Changing a nanobody against ribosomal protein bS20, step by step

The target is the bacterial small ribosomal subunit protein bS20.

Target sequence: MAHSASAQKRVRQNEKRRMRNRAQRSALRKVVKTTVMTLSGQDAAGAEKQFRLAVKALDQEAARGLIHRNAAARSKSRLAKRLNALKKTAGGK

Starting nanobody, numbered sequentially along the chain: QLQLVESGGGLVQAGGSMRLSCAASRNVANFVLGWHRQAPGKQRELVAKINDGNTDYADSVKGRFTISRDNTKNTVYLQMNSLKVEDTAVYYCAAVDDETLNLYWGQGTQVTVSS

Structure prediction before any mutation:
């Protein structure tokens, strides 16, 4: 019984894809959790910049299919809520 | 669920040093960890954060405070040097969960800097 080179190639390709997806999910989680911590502070300018980075990362990974668009939307909504709360306390005194 | 317990606060003379510790009830290696403080009559502010060895500080404490972590002890530290009276505050440990992105707070530890 002969194992095809195509089957061996598919196994290697699937392993590479799995490792890449794990790395990309880890990178996305890092950006988002850093943003949550930044949004819990009082630096509105830094928080706005970090929020935009997180939104960009979420949108990119949703477009790539790494996360569902609804999960990205929920994450962006939670982050926006935190940013709005920060702007209210930091700017509206 | 995560519990955070701060320790190491107290009374210190201006110009002195103090180290705060925050012990987590479970593994936090993948969390962002940070220290906030709330001075009397002021809003809570982020003082320092650490994520995978990357550190960041409020301008008011740069060069004087150092955040670090020991993942084997699930503990984050804040080394505070050259303390000033304006550093007087309740200091809170904070953590952001890798999976849920929930923000957890400790109970706080009082730091009082006297002139």
């Amino acid at each position: 019984m002969a194992h095809s080179a195509s089957a061996q190639k598919r196994v290697r390709q699937n392993e590479k894809r799995r490792m890449r997806n794990r790395a990309q999910r880890s990178a996305l989680r890092k950006v988002v959790k850093t943003t949550v911590m930044t949004l819990s502070g009082q630096d509105a300018a830094g928080a706005e910049k970090q929020f935009r980075l997180a939104v960009k990362a979420l949108d990119q990974e949703a477009a790539r299919g790494l996360i569902h668009r609804n999960a990205a939307a929920r994450s962006k909504s939670r982050l926006a809520k935190r940013l709005n709360a920060l702007k209210k306390t930091a700017g509206g005194k | 669920q995560l519990q955070l317990v701060e320790s190491g606060g107290g009374l210190v003379q201006a110009g002195g040093s103090m180290r705060l510790s925050c012990a987590a009830s479970r593994n936090v290696a993948n969390f962002v960890l940070g220290w906030h403080r709330q001075a009397p009559g002021k809003q809570r502010e982020l003082v320092a954060k650490i994520n995978d060895g990357n550190t960041d500080y409020a301008d008011s404490v740069k060069g004087r405070f150092t955040i670090s972590r020991d993942n084997t002890k699930n503990t984050v530290y804040l080394q505070m040097n050259s303390l000033k009276v304006e550093d007087t505050a309740v200091y809170y440990c904070a953590a952001v969960d890798d999976e849920t992105l929930n923000l957890y707070w400790g109970q706080g530890t009082q730091v009082t800097v006297s002139s």

Every structure and binding outcome here comes from prediction rather than measurement.

Is the predicted effect of Val32→Arg, in the binder's CDR1 loop, enhancing, neutral or detrimental? Strongly detrimental, so the starting design remains the current lead. The binder's Val32 rests against target Lys33 and Met37, and with arginine there is no reliably modelled complex. A long, charged side chain probably fits poorly beside a greasy methionine and a positive lysine.

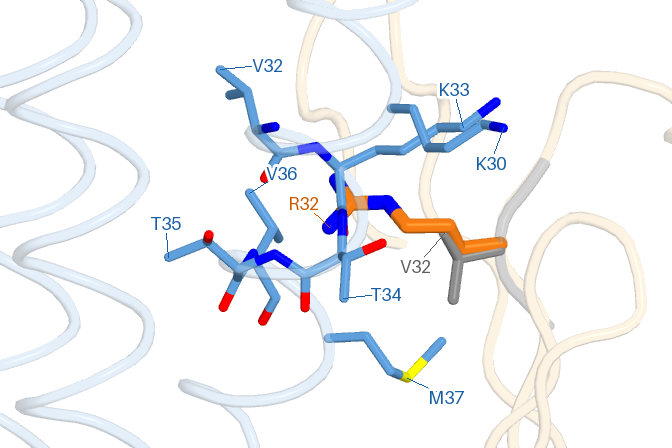
Val32→Arg laid onto the earlier design's pose, with the old side chain gray, the new one orange and target residues, including Lys33 and Met37, blue. Dashes in these pictures mark polar contacts in a single prediction; only those that persist from model to model count as bonds in the text.

How is a variant with Lys49→Ser in CDR2 and Asp98→Gln in CDR3 expected to bind compared with the current lead? Far more weakly, and both changes are dropped. Lys49 lies against target Thr34 and Met37, while Asp98 forms salt bridges with target Arg29 and Lys33. The variant cannot be placed with confidence. Serine is much shorter than lysine and glutamine has no charge, so either change could be responsible.

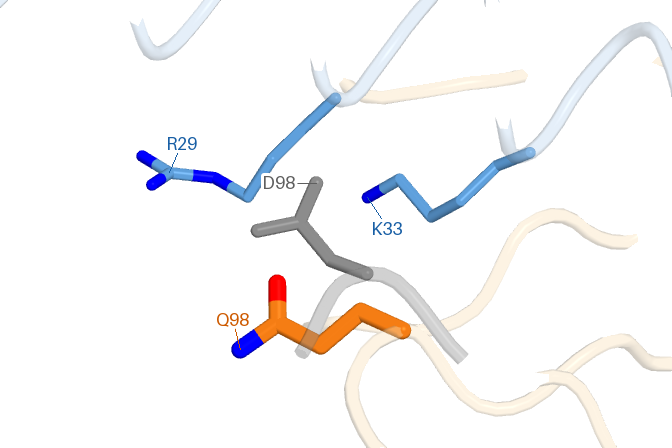
Asp98→Gln beside target Arg29 and Lys33.

Is the CDR3 variant Val96→Ile a weaker or stronger partner for the target? Much weaker, the prediction says, so valine stays. Val96 nestles among target Lys33, Val36 and Met37, and the variant has no dependable binding pose. Isoleucine is just as hydrophobic in character and only one carbon larger, which suggests that this site has very little room to spare.

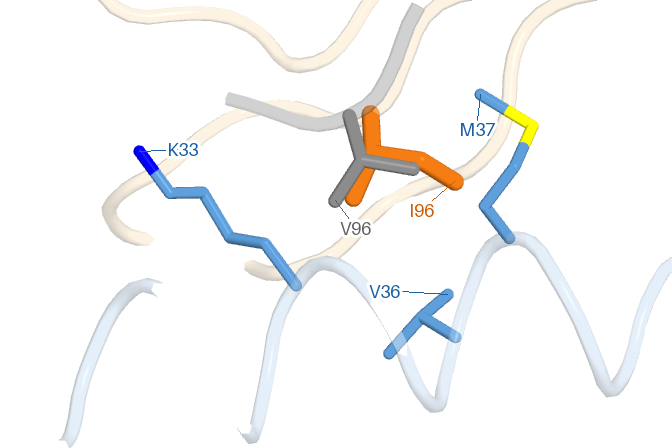
Val96→Ile with target Lys33, Val36 and Met37.

Does Gly34→Ala in CDR1 raise predicted affinity, lower it or leave it alone? It leaves it about the same, and the current lead stands. Glycine only grazes target Met37, whereas alanine's methyl group settles against it. Meanwhile the binder's framework residue Leu46 loses its own contact with Met37, so the gain and the loss may cancel.

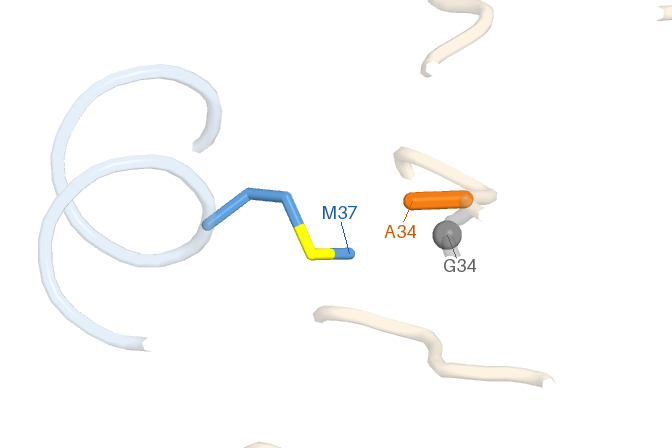
Gly34→Ala next to target Met37.

How does modelled binding compare when Val32→Leu in CDR1 is paired with Asn51→Leu in CDR2? It roughly matches the current lead, so the pair is not kept. Leu32 holds valine's contacts with target Lys33 and Met37. Leu51 stays against target Lys30 but exchanges asparagine's hydrogen bond to Thr34 for contact with Lys33. The binder's His36 also comes to rest on Met37, yet the rearrangement brings no net benefit.

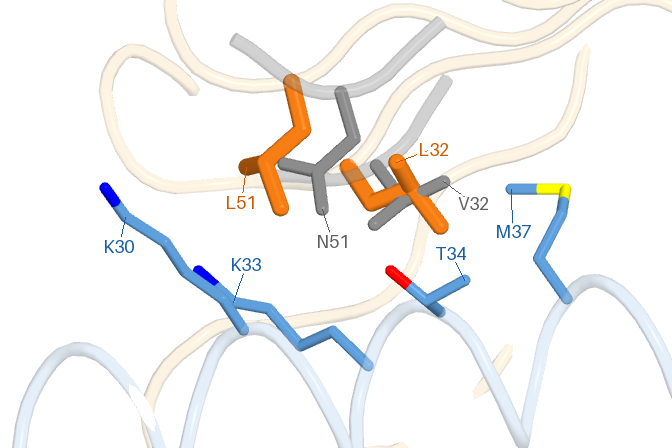
Val32→Leu and Asn51→Leu with target Lys30, Lys33, Thr34 and Met37.

Do Asp52→Arg in CDR2 and Ala95→Leu in CDR3 make a weaker or stronger partner? Weaker, by prediction, and neither is retained. Asp52 forms a salt bridge with target Lys30, and Ala95 just brushes target Met37. No trustworthy pose emerges for the variant. Arginine might repel the lysine, or leucine might crowd its surroundings, but this step cannot separate the two.

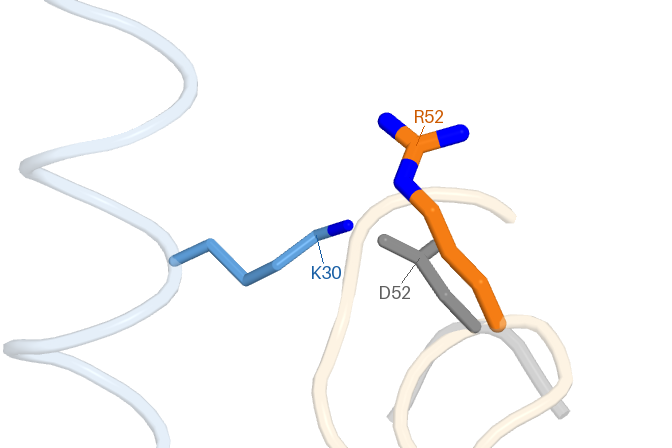
Asp52→Arg near target Lys30.

Are Asn51→Leu and Gly53→Thr, both in CDR2, predicted to be enhancing, neutral or detrimental together? Enhancing, and this variant becomes the current lead. Position 51 again gives up its hydrogen bond to target Thr34 and lies against Lys30 and Lys33, whose long carbon stems can suit a leucine. Position 53 has no consistent target contact before or after. Since Leu51 brought no gain alongside Leu32, the credit here belongs to the pair.

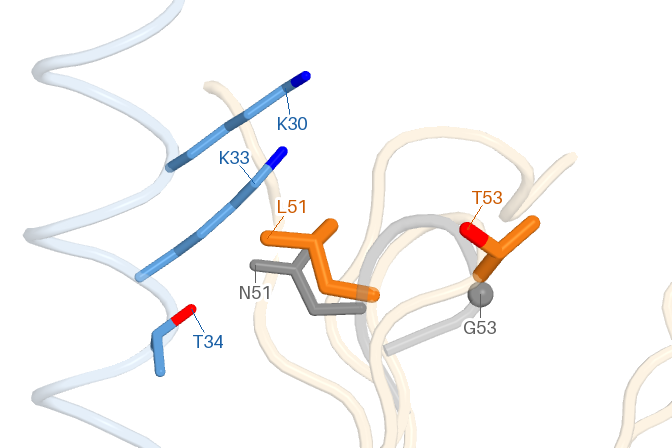
Asn51→Leu and Gly53→Thr with target Lys30, Lys33 and Thr34.

How is the CDR3 variant Val96→Glu expected to bind relative to this new lead? Far more weakly, so it is set aside. Valine's contacts with target Lys33, Val36 and Met37 give way to a complex too uncertain to interpret. A nearby lysine might seem to invite an acid, but the site appears to need a compact, nonpolar group, and burying a charge is generally costly.

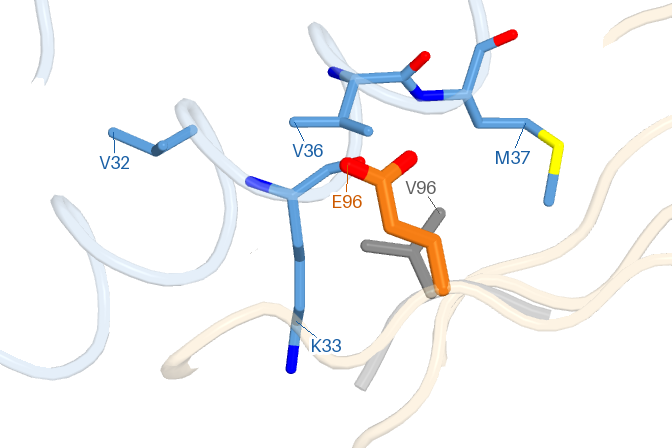
Val96→Glu laid onto the earlier design's pose, with target Val32, Lys33, Val36 and Met37.

Is a binder with Val96→Met and Leu101→Trp in CDR3 a weaker or stronger partner? Much weaker in the prediction, and the current lead is unchanged. Leu101 sits against target Val32 and Lys33, next to the patch that Val96 covers. The variant finds no convincing pose. Both replacements add bulk, so crowding is plausible, though the sensitivity of position 96 means tryptophan cannot be judged separately.

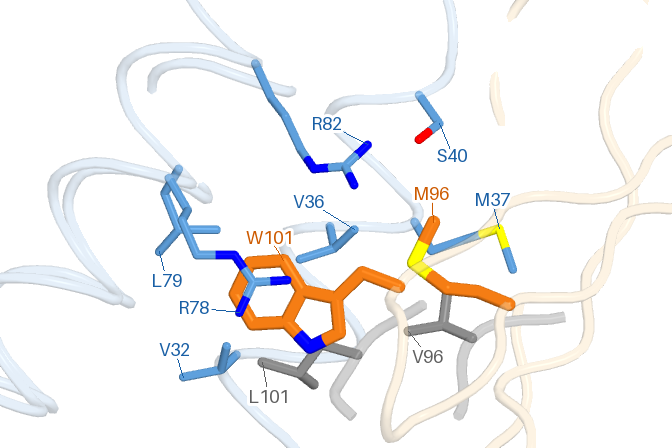
Leu101→Trp and Val96→Met amid target residues including Val32, Val36, Met37 and Arg78.

Do Phe31→Asp in CDR1 and Asn102→Asp in CDR3 help, harm or make no difference to computed affinity? They help, and both enter the current lead. Neither position touches the target consistently before or after, so direct contacts do not explain the result. One possibility is that extra negative charge complements a target rich in lysine and arginine, since electrostatic attraction reaches beyond touching distance.

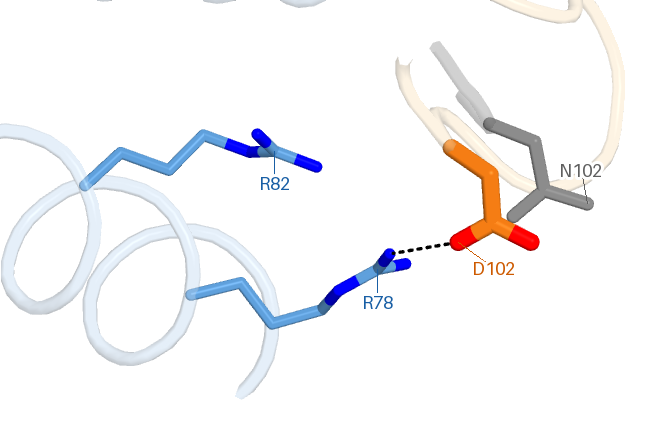
Asn102→Asp with target Arg78 and Arg82.

How does a variant carrying Lys49→Ala in CDR2 and Val96→Ile in CDR3 compare with the current lead? It is predicted to bind far more weakly and is discarded. Lys49 and Val96 both lean on target Met37, with Val96 also meeting Lys33 and Val36. The new contacts cannot be read reliably. Isoleucine was already very damaging alone, so it could account for the loss whatever alanine does.

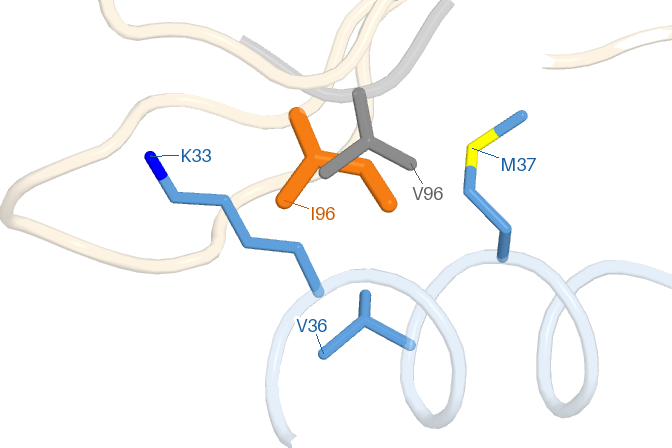
Val96→Ile among target Lys33, Val36 and Met37.

Is the CDR3 variant Leu101→Ile a weaker or stronger partner? Apparently neither, as predicted binding is about level, and leucine stays. Leucine touches target Val32 and Lys33, while isoleucine touches target Val32 and Val36. Moving the side chain's branch point seems to swap one nonpolar contact for a comparable one, making this position look more forgiving than 96.

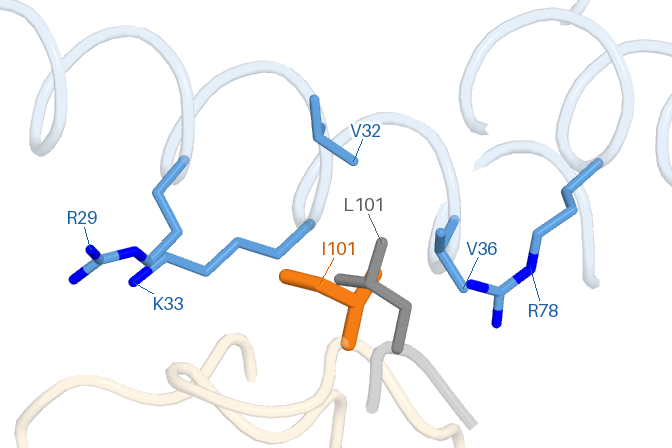
Leu101→Ile with target Arg29, Val32, Lys33, Val36 and Arg78.

Is Thr100→Gly in CDR3 enhancing, neutral or detrimental for modelled affinity? Essentially neutral, so it is not carried forward. Threonine makes only glancing contact with target Arg78, whereas glycine forms a backbone hydrogen bond to it. Glycine also makes a loop more flexible, and the cost of ordering that loop may offset the new bond.

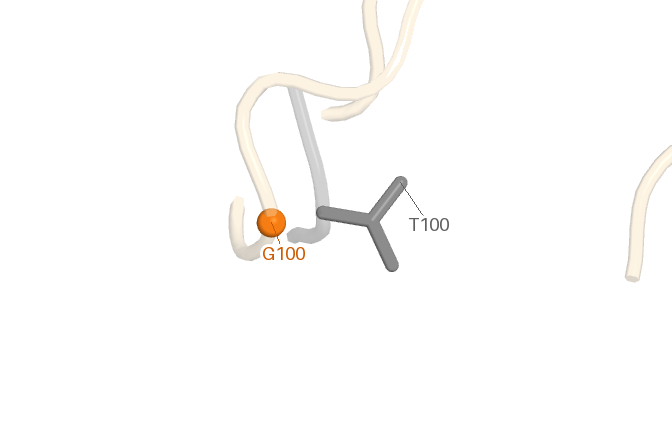
Thr100→Gly, with no target residue close enough to be drawn.

How is binding expected to change with Lys49→Thr and Asp52→Tyr, both in CDR2? It becomes weaker, and the current lead holds. Threonine preserves the contact with target Met37, but position 52 trades its salt bridge with target Lys30 for a hydrogen bond to Lys33. Losing the charge pair may matter, as may the shorter side chain at 49.

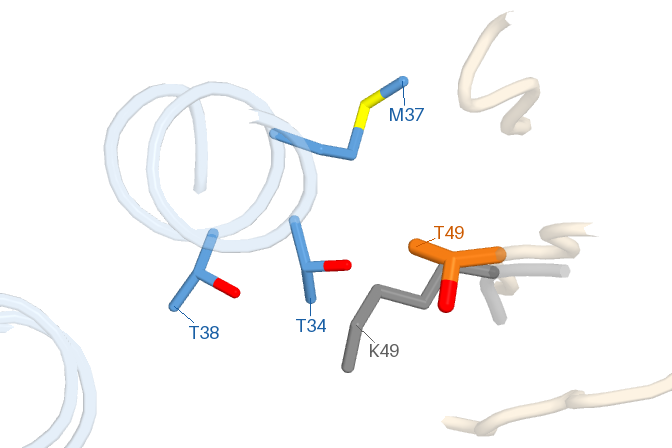
Lys49→Thr beside target Thr34, Met37 and Thr38.

Does Leu101→Ala in CDR3 give a weaker or stronger partner? Stronger, according to the prediction, and it joins the current lead. Leucine presses against target Val32 and Lys33, while alanine only skims target Val32, Val36 and Arg78, so its own contacts do not explain the gain. In this variant, however, the binder's Thr100 makes a backbone hydrogen bond to Arg78, and Asp102 forms a salt bridge with that same arginine. The smaller side chain may let the loop settle more favorably.

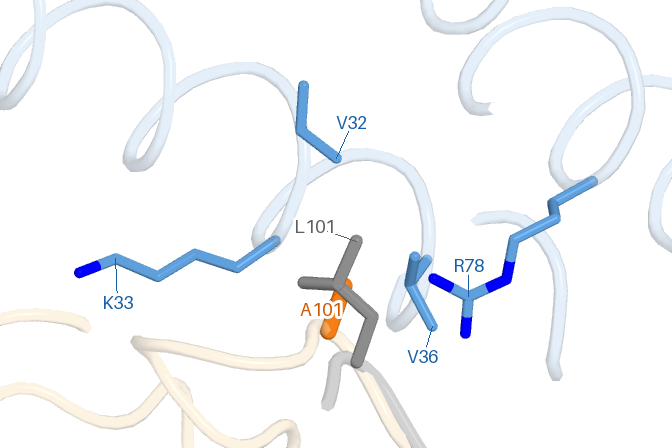
Leu101→Ala with target Val32, Lys33, Val36 and Arg78.

Do Leu51→Asp in CDR2 and Thr100→Lys in CDR3 improve, preserve or reduce predicted affinity? They roughly preserve it, and neither is adopted. Leu51 lies along target Lys30 and Lys33, whereas aspartate keeps to Lys30 and forms a salt bridge with it. The binder's Lys49 picks up contact with target Thr34. Position 100 retains its hydrogen bond to target Arg78, which makes sense for a bond involving the backbone.

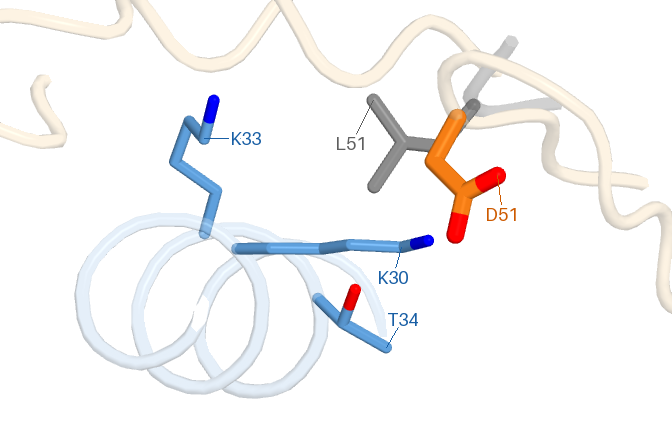
Leu51→Asp near target Lys30, Lys33 and Thr34.

How does the CDR3 variant Asp98→Ser bind compared with the current lead? More weakly, as modelled, so aspartate stays. Asp98 forms salt bridges with target Arg29 and Lys33 and also rests against the latter, while serine scarcely reaches either. Because this change comes alone, it is good evidence that the predictions favor an acid between these positive residues.

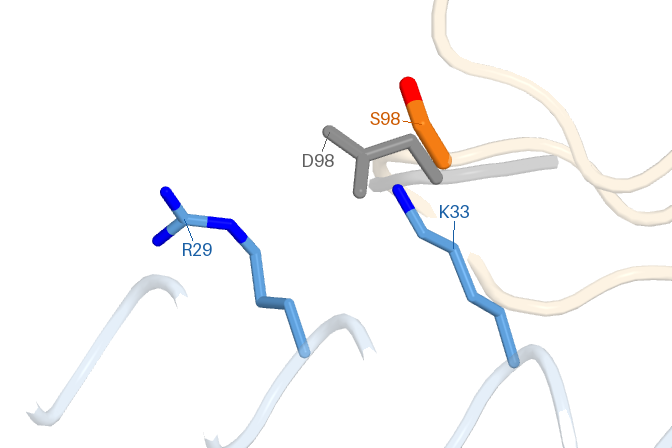
Asp98→Ser with target Arg29 and Lys33.

Is a variant with Lys49→Leu and Asp52→Trp in CDR2 a weaker or stronger partner? It is computed to be much weaker and is left behind. Leucine maintains the contact with target Met37, and tryptophan lies against target Lys30, which Asp52 only brushes in the current lead. These contacts do not account for so large a drop. The loop may simply accommodate its charged residues better than this hydrophobic pair.

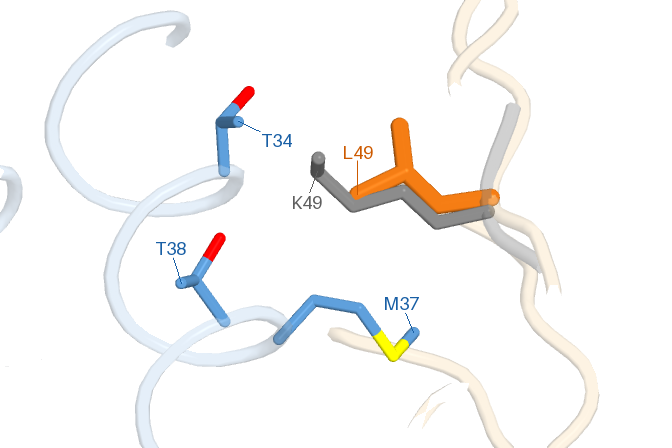
Lys49→Leu beside target Thr34, Met37 and Thr38.

Is the predicted effect of Val32→Asp in CDR1 with Val96→Asp in CDR3 enhancing, neutral or detrimental? Severely detrimental, and both valines stay. They cover target Lys33 and Met37, with Val96 also reaching Val36, and the variant yields no credible bound structure. Aspartate is close to valine in size, so the likelier problem is charge on a nonpolar patch, though the share of each change is unknown.

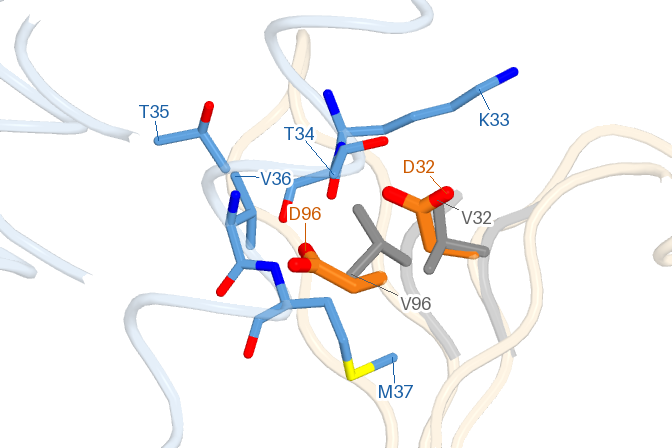
Val96→Asp and Val32→Asp laid onto the earlier design's pose, with target residues including Lys33, Val36 and Met37.

The best design of the series carries Phe31→Asp, Asn51→Leu, Gly53→Thr, Leu101→Ala and Asn102→Asp. It is predicted to bind far better than the starting nanobody, and its interface is modelled with confidence.

Its sequence: QLQLVESGGGLVQAGGSMRLSCAASRNVANDVLGWHRQAPGKQRELVAKILDTNTDYADSVKGRFTISRDNTKNTVYLQMNSLKVEDTAVYYCAAVDDETADLYWGQGTQVTVSS

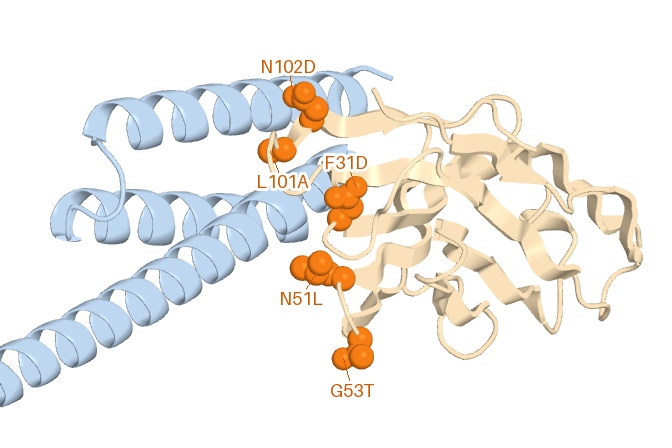
The whole final complex, with the target pale blue, the binder pale orange and the side chains that differ from the start as orange spheres.

What the predictions favor against bS20 is compact, nonpolar cover for the helical patch at target Lys33, Val36 and Met37. The binder's Val96 is the most demanding position tested there, since even isoleucine is very costly. Its Val32 shares the job, with leucine tolerated in one pairing, and Leu46, Lys49 and Ala94 also gather around Met37. The framework extends the interface through positions that were never varied: His36 and Trp105 meet target Ser40, and Gln43 meets target Gln42, Thr89 and Lys93.

Around that patch, the predictions favor acids facing the target's positive side chains. Asp98 pairs with Arg29 and Lys33, and Asp102 pairs with Arg78, although its benefit was seen only together with Asp31. Binder position 101 does better with a small alanine than with leucine. Positions 51 and 100 are more permissive, the first meeting target Lys30 with either leucine or aspartate and the second reaching Arg78 through a backbone hydrogen bond.

The things to avoid, by these predictions, are charge at binder positions 32 and 96, extra bulk at 96 and loss of the acid at 98. Lys49 and Asp52 are also safest left in place, because every variant that replaced either fared worse, though neither was ever changed alone.